# Designing a nanobody against a bacterial Asp/Glu/hydantoin racemase

Target, Asp/Glu/hydantoin racemase: MAKRRIAAIYTGVALVKPLSDQLKETLPEFDIMNILDDSMIADIIAAGTLTQAVRRRLYSYYDAACSSGVELILNTCSSIGDAVYAARDIFPVPIVRIDEAMVRQAVAQAKRIAILATLGTTIDPTVRLIERCAAEAGKKVAVISVIAEGAFPAICSGDAATHDKLIAGTAARIAKDCDIILLAQGSMARMEQPLRDLTGMTVLSSPALGIAMVRTILGGE

Starting nanobody, numbered sequentially along the chain: QVQLQESGGGLVQAGGSLRLSCAASGNTDRRFQMGWYRQAPGKEREFVASITDGGTTFYADSVKGRFTISRDNAKNTVYLQMNSLKPEDTAVYYCAVYVIYPSGRLPFSIYWGQGTQVTVSS

This is the structural model for those sequences.
Amino acid sequence: MAKRRIAAIYTGVALVKPLSDQLKETLPEFDIMNILDDSMIADIIAAGTLTQAVRRRLYSYYDAACSSGVELILNTCSSIGDAVYAARDIFPVPIVRIDEAMVRQAVAQAKRIAILATLGTTIDPTVRLIERCAAEAGKKVAVISVIAEGAFPAICSGDAATHDKLIAGTAARIAKDCDIILLAQGSMARMEQPLRDLTGMTVLSSPALGIAMVRTILGGE
Amino acid sequence: QVQLQESGGGLVQAGGSLRLSCAASGNTDRRFQMGWYRQAPGKEREFVASITDGGTTFYADSVKGRFTISRDNAKNTVYLQMNSLKPEDTAVYYCAVYVIYPSGRLPFSIYWGQGTQVTVSS
């Protein structure tokens, strides 16, 4: 039986199963082709930025996905998000950044936007996405960014409790300085409700809205 | 091309209620989200509320708990129930529809209605 197909591109193994499960739930008519290259994020961290070499490898994965007959490519990592714009001119299928809809909503409803991250390489791509969306909307927004220091090493060593505590402490500290908190990494999505409860703030993450955006694109045919 | 037809505005006393509706027609197949913005004289247009096709809602802090956004998918219509109205809610209210075009660098496009006046007297 030939199902329709989409591709999801990952830089970390931890997000593959939960996001693939969400995609299957929302798009049961589709097979999900998951492509993981966790060396991409390692190379970005080492360089401090998205490099041409990583971009070229990413585009080879886009090409492989297109060759398999996918109707859409979902980019799930914010650190590689800037690569999407040129790719949209090259490849024959829609390419979606998972964080586009989250950022659009923040720009729509808030003037002071905080980016909360555990990994610094997500900050600049997220700021640039906010700036693009704000410019399109003709709106001025203020952006602050903060790293929950220590949280990324904690989760990498399997200490989820310390990771979550550091994120919560960071969110509490910045709550008075912003109107809305964006969780820069899709892996942080489970922290949405705890952070809302703690801070009383609107807190957004990317997966649910990003997958809704994918559904809209595929259902508009 | 999306066309928006707003209705339900008017004059109401403080504490009162109004219900706005906005019907979308035309090429609505890629509609992601519908919502409401408002603009008071001398002020910038500001977000009020929105709802995605999947039913997720968002509210500006100034209206949360007083306003409720809802939708009727069969009629391509969004509603804004406005309760406990205050004089500071006085504004022209604009319906907005966010449509996704998957080509290009910024895939979202916004279509606007003509606006409906809401006036809340003290």

Every structure and effect described here is a prediction, and none rests on a binding measurement.

## CDR1 and the neighbouring loops

Design 1. The binder's Arg30 grazes target Thr216 and Ile217, and its Gln33 hydrogen-bonds to target Gln105. What does Arg30→Thr/Gln33→His do in CDR1?

Result: The variant is far less likely to bind, by the model, and has no reliable pose. Histidine may fail to reproduce the hydrogen bond, but either replacement could be responsible. The starting sequence remains the best design so far and the basis for each design until overtaken.

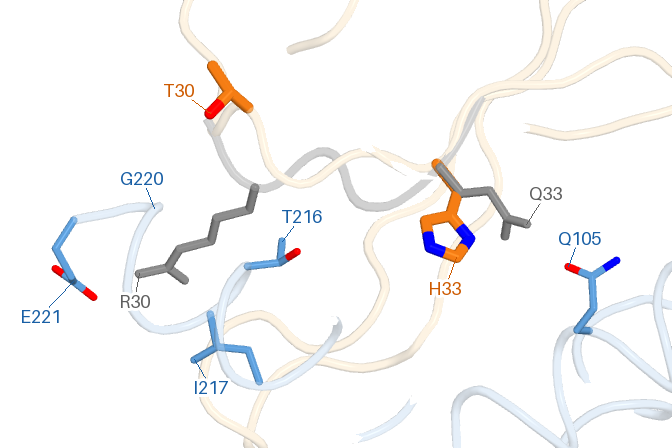
Arg30→Thr/Gln33→His overlaid on the earlier pose near target Gln105, Thr216 and Ile217, with old side chains gray, new ones orange and target residues blue. Each close-up shows one of several predicted models, with close polar atoms joined by dashes; the text counts only contacts that most of the models share.

Design 2. In CDR3, the binder's Phe108 rests against target Ala101, Arg104 and Met213. How does Arg30→Lys/Phe108→Tyr fare?

Result: The pair is predicted to be neutral and is not kept. Lys30 hydrogen-bonds to the backbone of target Ile217, Tyr108 retains target Arg104 and Met213, and binder Arg105 loses its backbone hydrogen bond to target Arg88. Conserving charge and ring probably limits the disturbance.

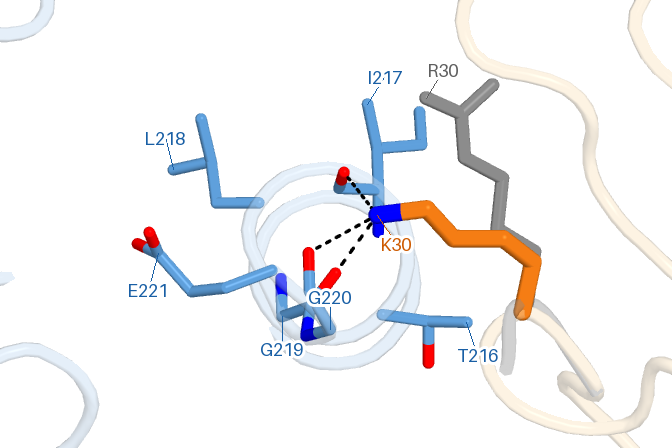
Arg30→Lys beside target Thr216, Ile217 and Gly219.

Design 3. The binder's Ser50, in CDR2, brushes target Gln105. What follows from Ser50→Pro?

Result: The predicted effect is strongly negative, with no dependable pose. Proline lacks a backbone NH and may distort the strand supporting CDR2.

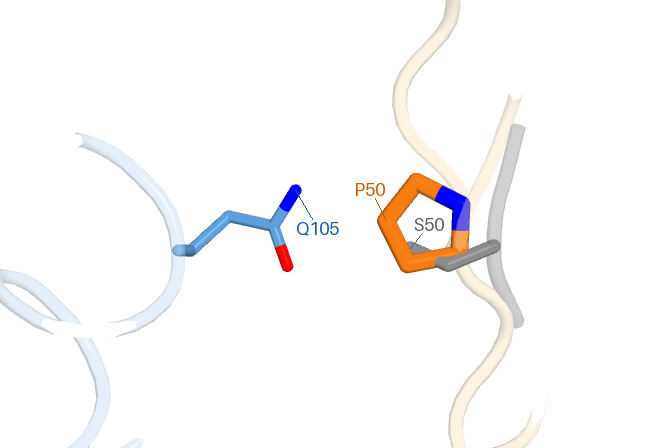
Ser50→Pro overlaid on the earlier pose near target Gln105.

Design 4. Binder Arg30 skims the end of a target helix, while Phe108 lies against target Ala101, Arg104 and Met213. What about Arg30→Ser/Phe108→Gln?

Result: This design comes out far behind in the prediction, and its pose moves. Ser30 makes no lasting contact, Gln108 only grazes target Glu136, and the hydrogen bond to target Arg88 disappears. Losing the ring's broad surface, the arginine's reach, or both may explain it.

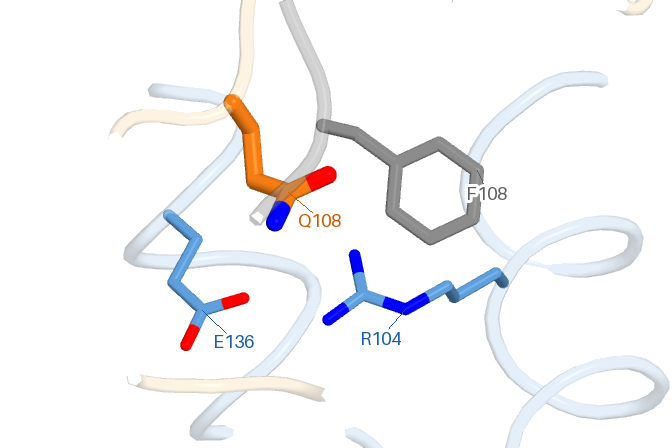
Phe108→Gln near target Arg104 and Glu136, with the old binder overlaid on the new pose.

Design 5. Binder Ser50 lies near target Gln105, and Tyr98 in CDR3 leans on target Arg104. How does Ser50→Tyr/Tyr98→Asp compare?

Result: A much weaker binder is expected, and no pose is trustworthy. Aspartate might pair with arginine, but it gives up the ring, while tyrosine at 50 may crowd the interface. Their effects cannot be separated.

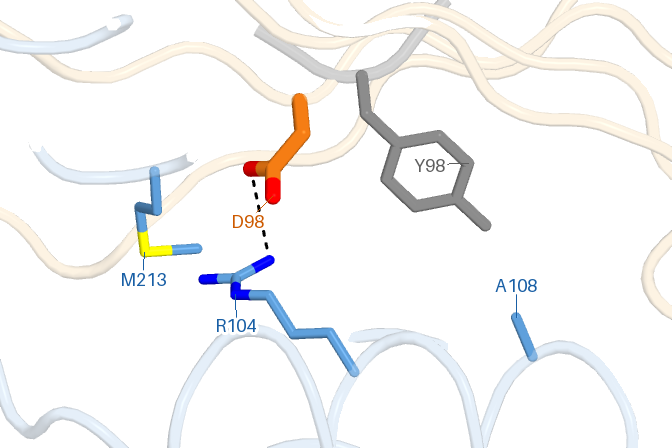
Tyr98→Asp near target Arg104, Ala108 and Met213.

Design 6. Binder Gln33 hydrogen-bonds to target Gln105, and Gly54 in CDR2 lightly contacts target Arg215. What does Gln33→Glu/Gly54→Asp bring?

Result: The pair is predicted to be highly deleterious, leaving the pose uncertain. Glutamate cannot donate a side-chain hydrogen bond as glutamine does, and aspartate could strain a turn suited to glycine.

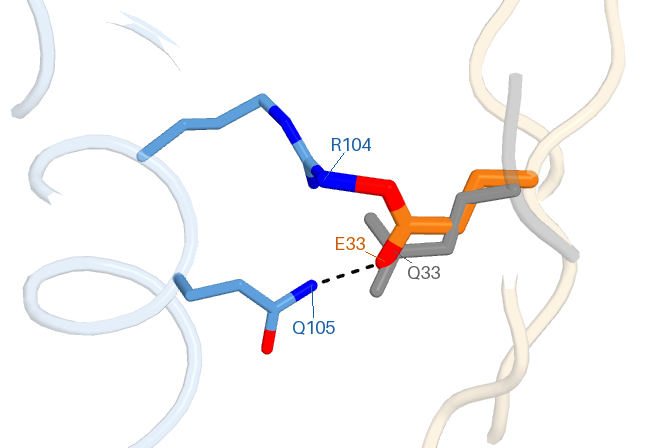
Gln33→Glu near target Arg104 and Gln105.

## The tip of CDR3 and the CDR2 strand

Design 7. The binder's Gly104, at the tip of CDR3, makes only glancing contact with target Arg88. What is the effect of Gly104→Pro?

Result: This variant is more likely to bind, by the model, and becomes the best design so far. Pro104 nestles against Pro92 and Val93 in a target loop. Binder Leu106 gains target Pro94, and Ser50 hydrogen-bonds to target Gln105, although Phe32 loses target Ala212 and Arg105 its bond to target Arg88. Proline probably stiffens the tip while offering a nonpolar ring to a nonpolar patch.

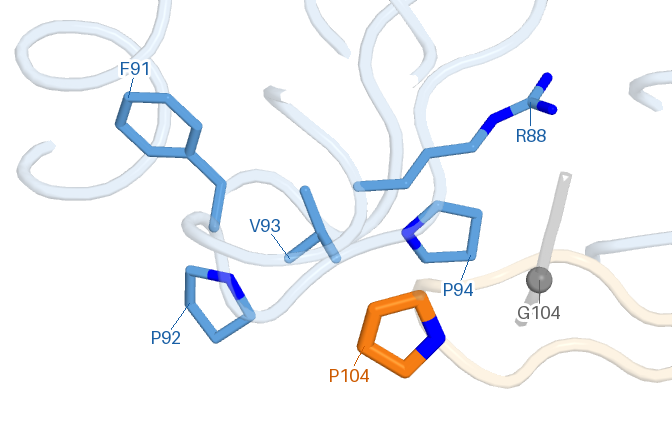
Gly104→Pro beside target Arg88, Pro92, Val93 and Pro94, with the old binder overlaid on the new pose.

Design 8. In CDR2, binder Phe58 covers target Gln105, Leu204 and Leu209, while Tyr59 brushes target Gln109. How does Phe58→Gln/Tyr59→Leu perform?

Result: It falls far behind in the prediction, without a credible pose. Polar glutamine is likely a poor cover for the leucines, though the Tyr59 replacement may contribute.

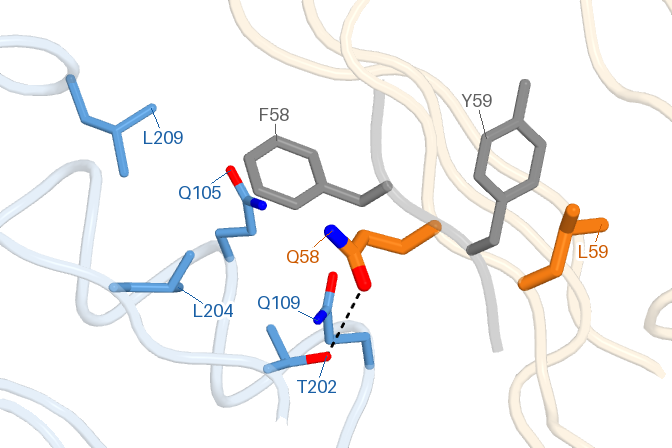
Phe58→Gln/Tyr59→Leu near target Gln105, Gln109, Leu204 and Leu209.

Design 9. Binder Tyr101 has no persistent target contact, and Phe108 now rests only on target Arg104. What comes of Tyr101→Thr/Phe108→Tyr?

Result: The design is expected to be a stronger binder, so both replacements join Pro104 in the best design so far. Thr101 stays clear of the target, and Tyr108 keeps target Arg104. Binder Phe32 and Pro102 regain target Ala212 and Ile217, respectively, while the Ser50 hydrogen bond and a contact between Leu106 and target Arg88 disappear. The loop may settle better, but neither replacement can claim the credit alone.

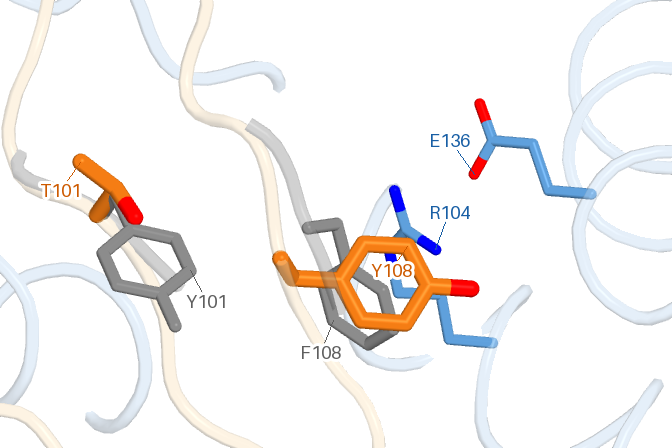
Tyr101→Thr/Phe108→Tyr, with target Arg104 and Glu136.

## The CDR2 turn and the flanks of CDR3

Design 10. The binder's Thr52 grazes target Leu209. What happens with Thr52→Ile?

Result: The predicted effect is negligible, and the replacement is dropped. Ile52 only skims target Gln105, Leu209 and Ala212. Binder Ser50 and Asp53 gain hydrogen bonds to target Gln105 and Thr216, respectively. However, Asp53 nears the like-charged target Glu221, and binder Lys64 loses its bond to target Thr202, so the changes may cancel.

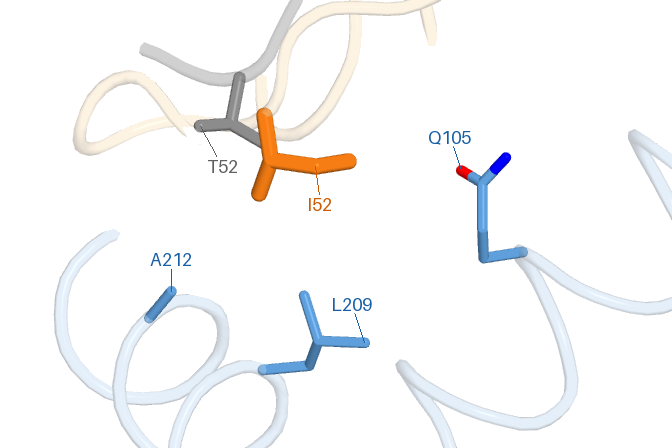
Thr52→Ile near target Gln105, Leu209 and Ala212.

Design 11. Neither Tyr98 nor Ile110 of the binder now touches the target consistently. How does Tyr98→Phe/Ile110→Tyr fare?

Result: It comes out level in the prediction and is not adopted. Phe98 settles against target Arg104 and Met213, while Tyr110 finds no regular partner. Added contact need not bring a predicted gain.

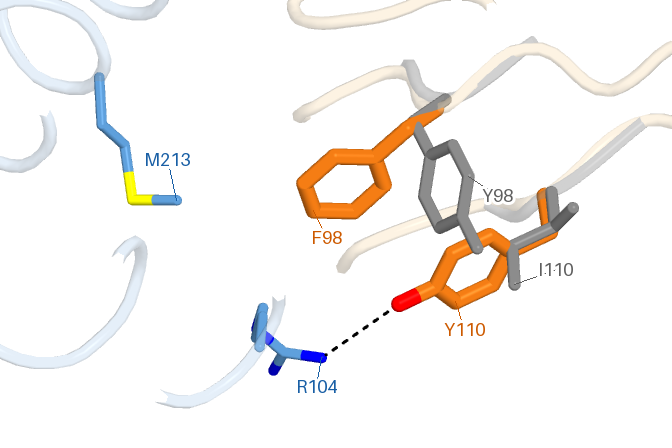
Tyr98→Phe/Ile110→Tyr, with target Arg104 and Met213.

Design 12. Binder Asp53 in CDR2, like Tyr98, lacks a stable target contact. What does Asp53→Ser/Tyr98→Phe do?

Result: By the model, binding is much less likely, and no convincing pose emerges. Phe98 was tolerated in design 11, so suspicion falls on Ser53.

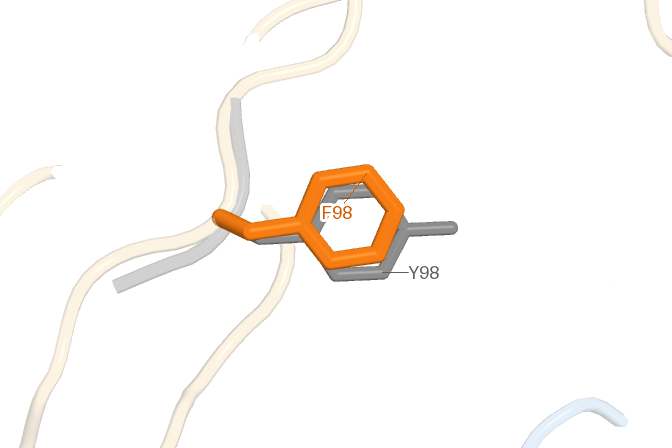
Tyr98→Phe overlaid on the earlier pose, with no target residue close enough to draw.

Design 13. Binder Ile100 sits against target Met213, Thr216 and Ile217, while Asp53 has no regular partner. What about Asp53→Ser/Ile100→Val?

Result: This pair is predicted to be severely deleterious, again without a reliable pose. Ser53 is shared with design 12, although valine's shorter reach could also matter.

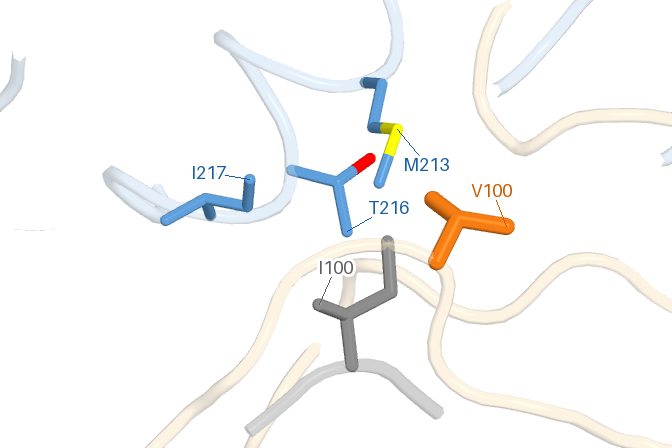
Ile100→Val overlaid on the earlier pose near target Met213, Thr216 and Ile217.

Design 14. Binder Arg31 in CDR1 brushes target Thr216, and Leu106 lies on target Pro94, Val96 and Ile217. How does Arg31→Ile/Leu106→Asn compare?

Result: A weaker binder is expected. Ile31 still grazes target Thr216, but Asn106 leaves the nonpolar patch. Binder Arg30, Pro102 and Pro104 lose target Thr216, Ile217 and Pro92, respectively. Binder Asp53 gains a salt bridge to target Arg215 and Pro104 meets target Arg88, apparently too little compensation. The polar asparagine is the likelier cause, though it is not tested alone.

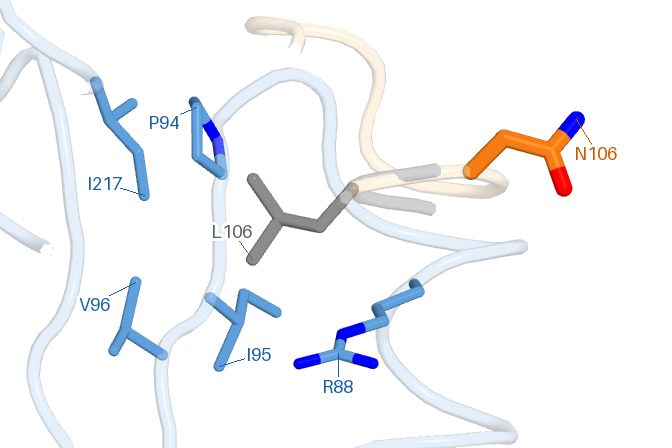
Leu106→Asn near target Pro94, Val96 and Ile217.

Design 15. Binder Ile100 spans target Met213, Thr216 and Ile217. What does Ile100→Val do by itself?

Result: It is predicted to be neutral and is not retained. Val100 loses target Met213 but keeps Thr216 and Ile217, and binder Leu106 gains target Arg88. A smaller branched, nonpolar side chain seems sufficient.

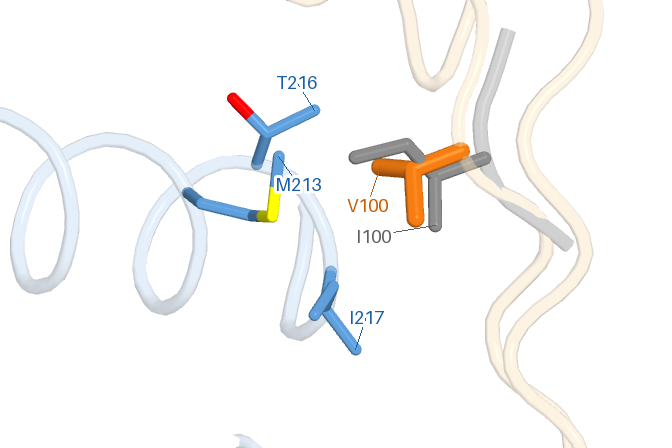
Ile100→Val beside target Met213, Thr216 and Ile217.

Design 16. Binder Asp53 makes no lasting contact with the target. What does Asp53→Ser do by itself?

Result: The predicted effect is strongly negative, and the pose shifts. This replacement could therefore account for designs 12 and 13. Ser53 has no lasting contact either, so contacts do not explain the loss; aspartate may shape the turn or supply useful charge.

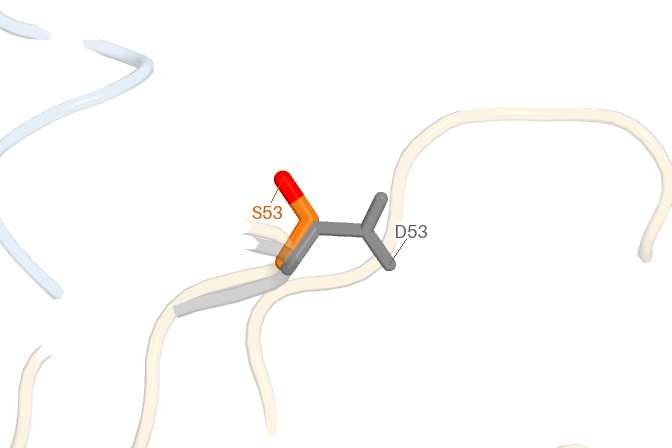
Asp53→Ser, with the old binder overlaid on the new pose and no target residue close enough to draw.

## The complete interface

The best overall is design 9, carrying Tyr101→Thr/Gly104→Pro/Phe108→Tyr. It comes out far ahead of the start in the prediction, with a confidently modelled interface.

Final sequence: QVQLQESGGGLVQAGGSLRLSCAASGNTDRRFQMGWYRQAPGKEREFVASITDGGTTFYADSVKGRFTISRDNAKNTVYLQMNSLKPEDTAVYYCAVYVITPSPRLPYSIYWGQGTQVTVSS

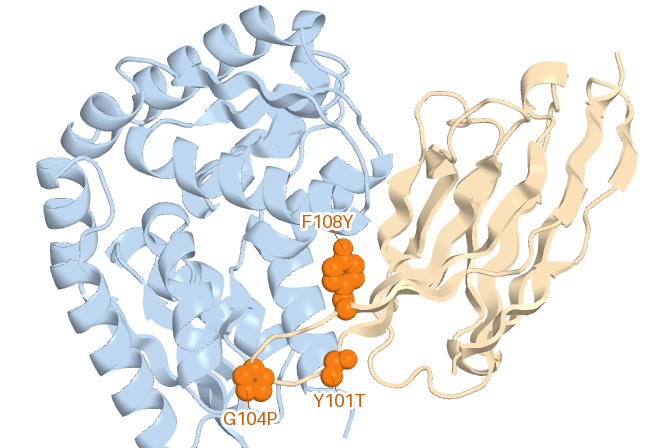
The final complex, with the target pale blue, the binder pale orange and side chains that differ from the start as orange spheres.

## What this target wants

The predictions favor nonpolar cover for the target's helices. Binder Phe32 lies on target Ala101, Ala212, Met213 and Thr216, Phe47 on Ala108 and Gln109, and Phe58 on Gln105, Leu204 and Leu209. Of these, only Phe58 is varied, and only in a pair. Binder position 100 accepts isoleucine or valine against target Thr216 and Ile217, and position 108 appears to suit an aromatic ring against target Arg104.

At the CDR3 tip, they favor rigid Pro104 against target Pro92 and Val93, and nonpolar Leu106 against target Pro94, Val96 and Ile217. Polar contacts complete the interface: binder Gln33 with target Gln105, Arg30 with the target Ile217 backbone, Lys64 with target Thr202, and Arg105 in a salt bridge with target Asp89.

The clearest things to avoid in the binder are proline at 50 and serine at 53, each predicted to be very harmful alone. Paired replacements also argue, less firmly, against changing Gln33 or putting polar amides at 58, 106 or 108. Even a residue with no steady target contact, such as Asp53, can be important to predicted binding.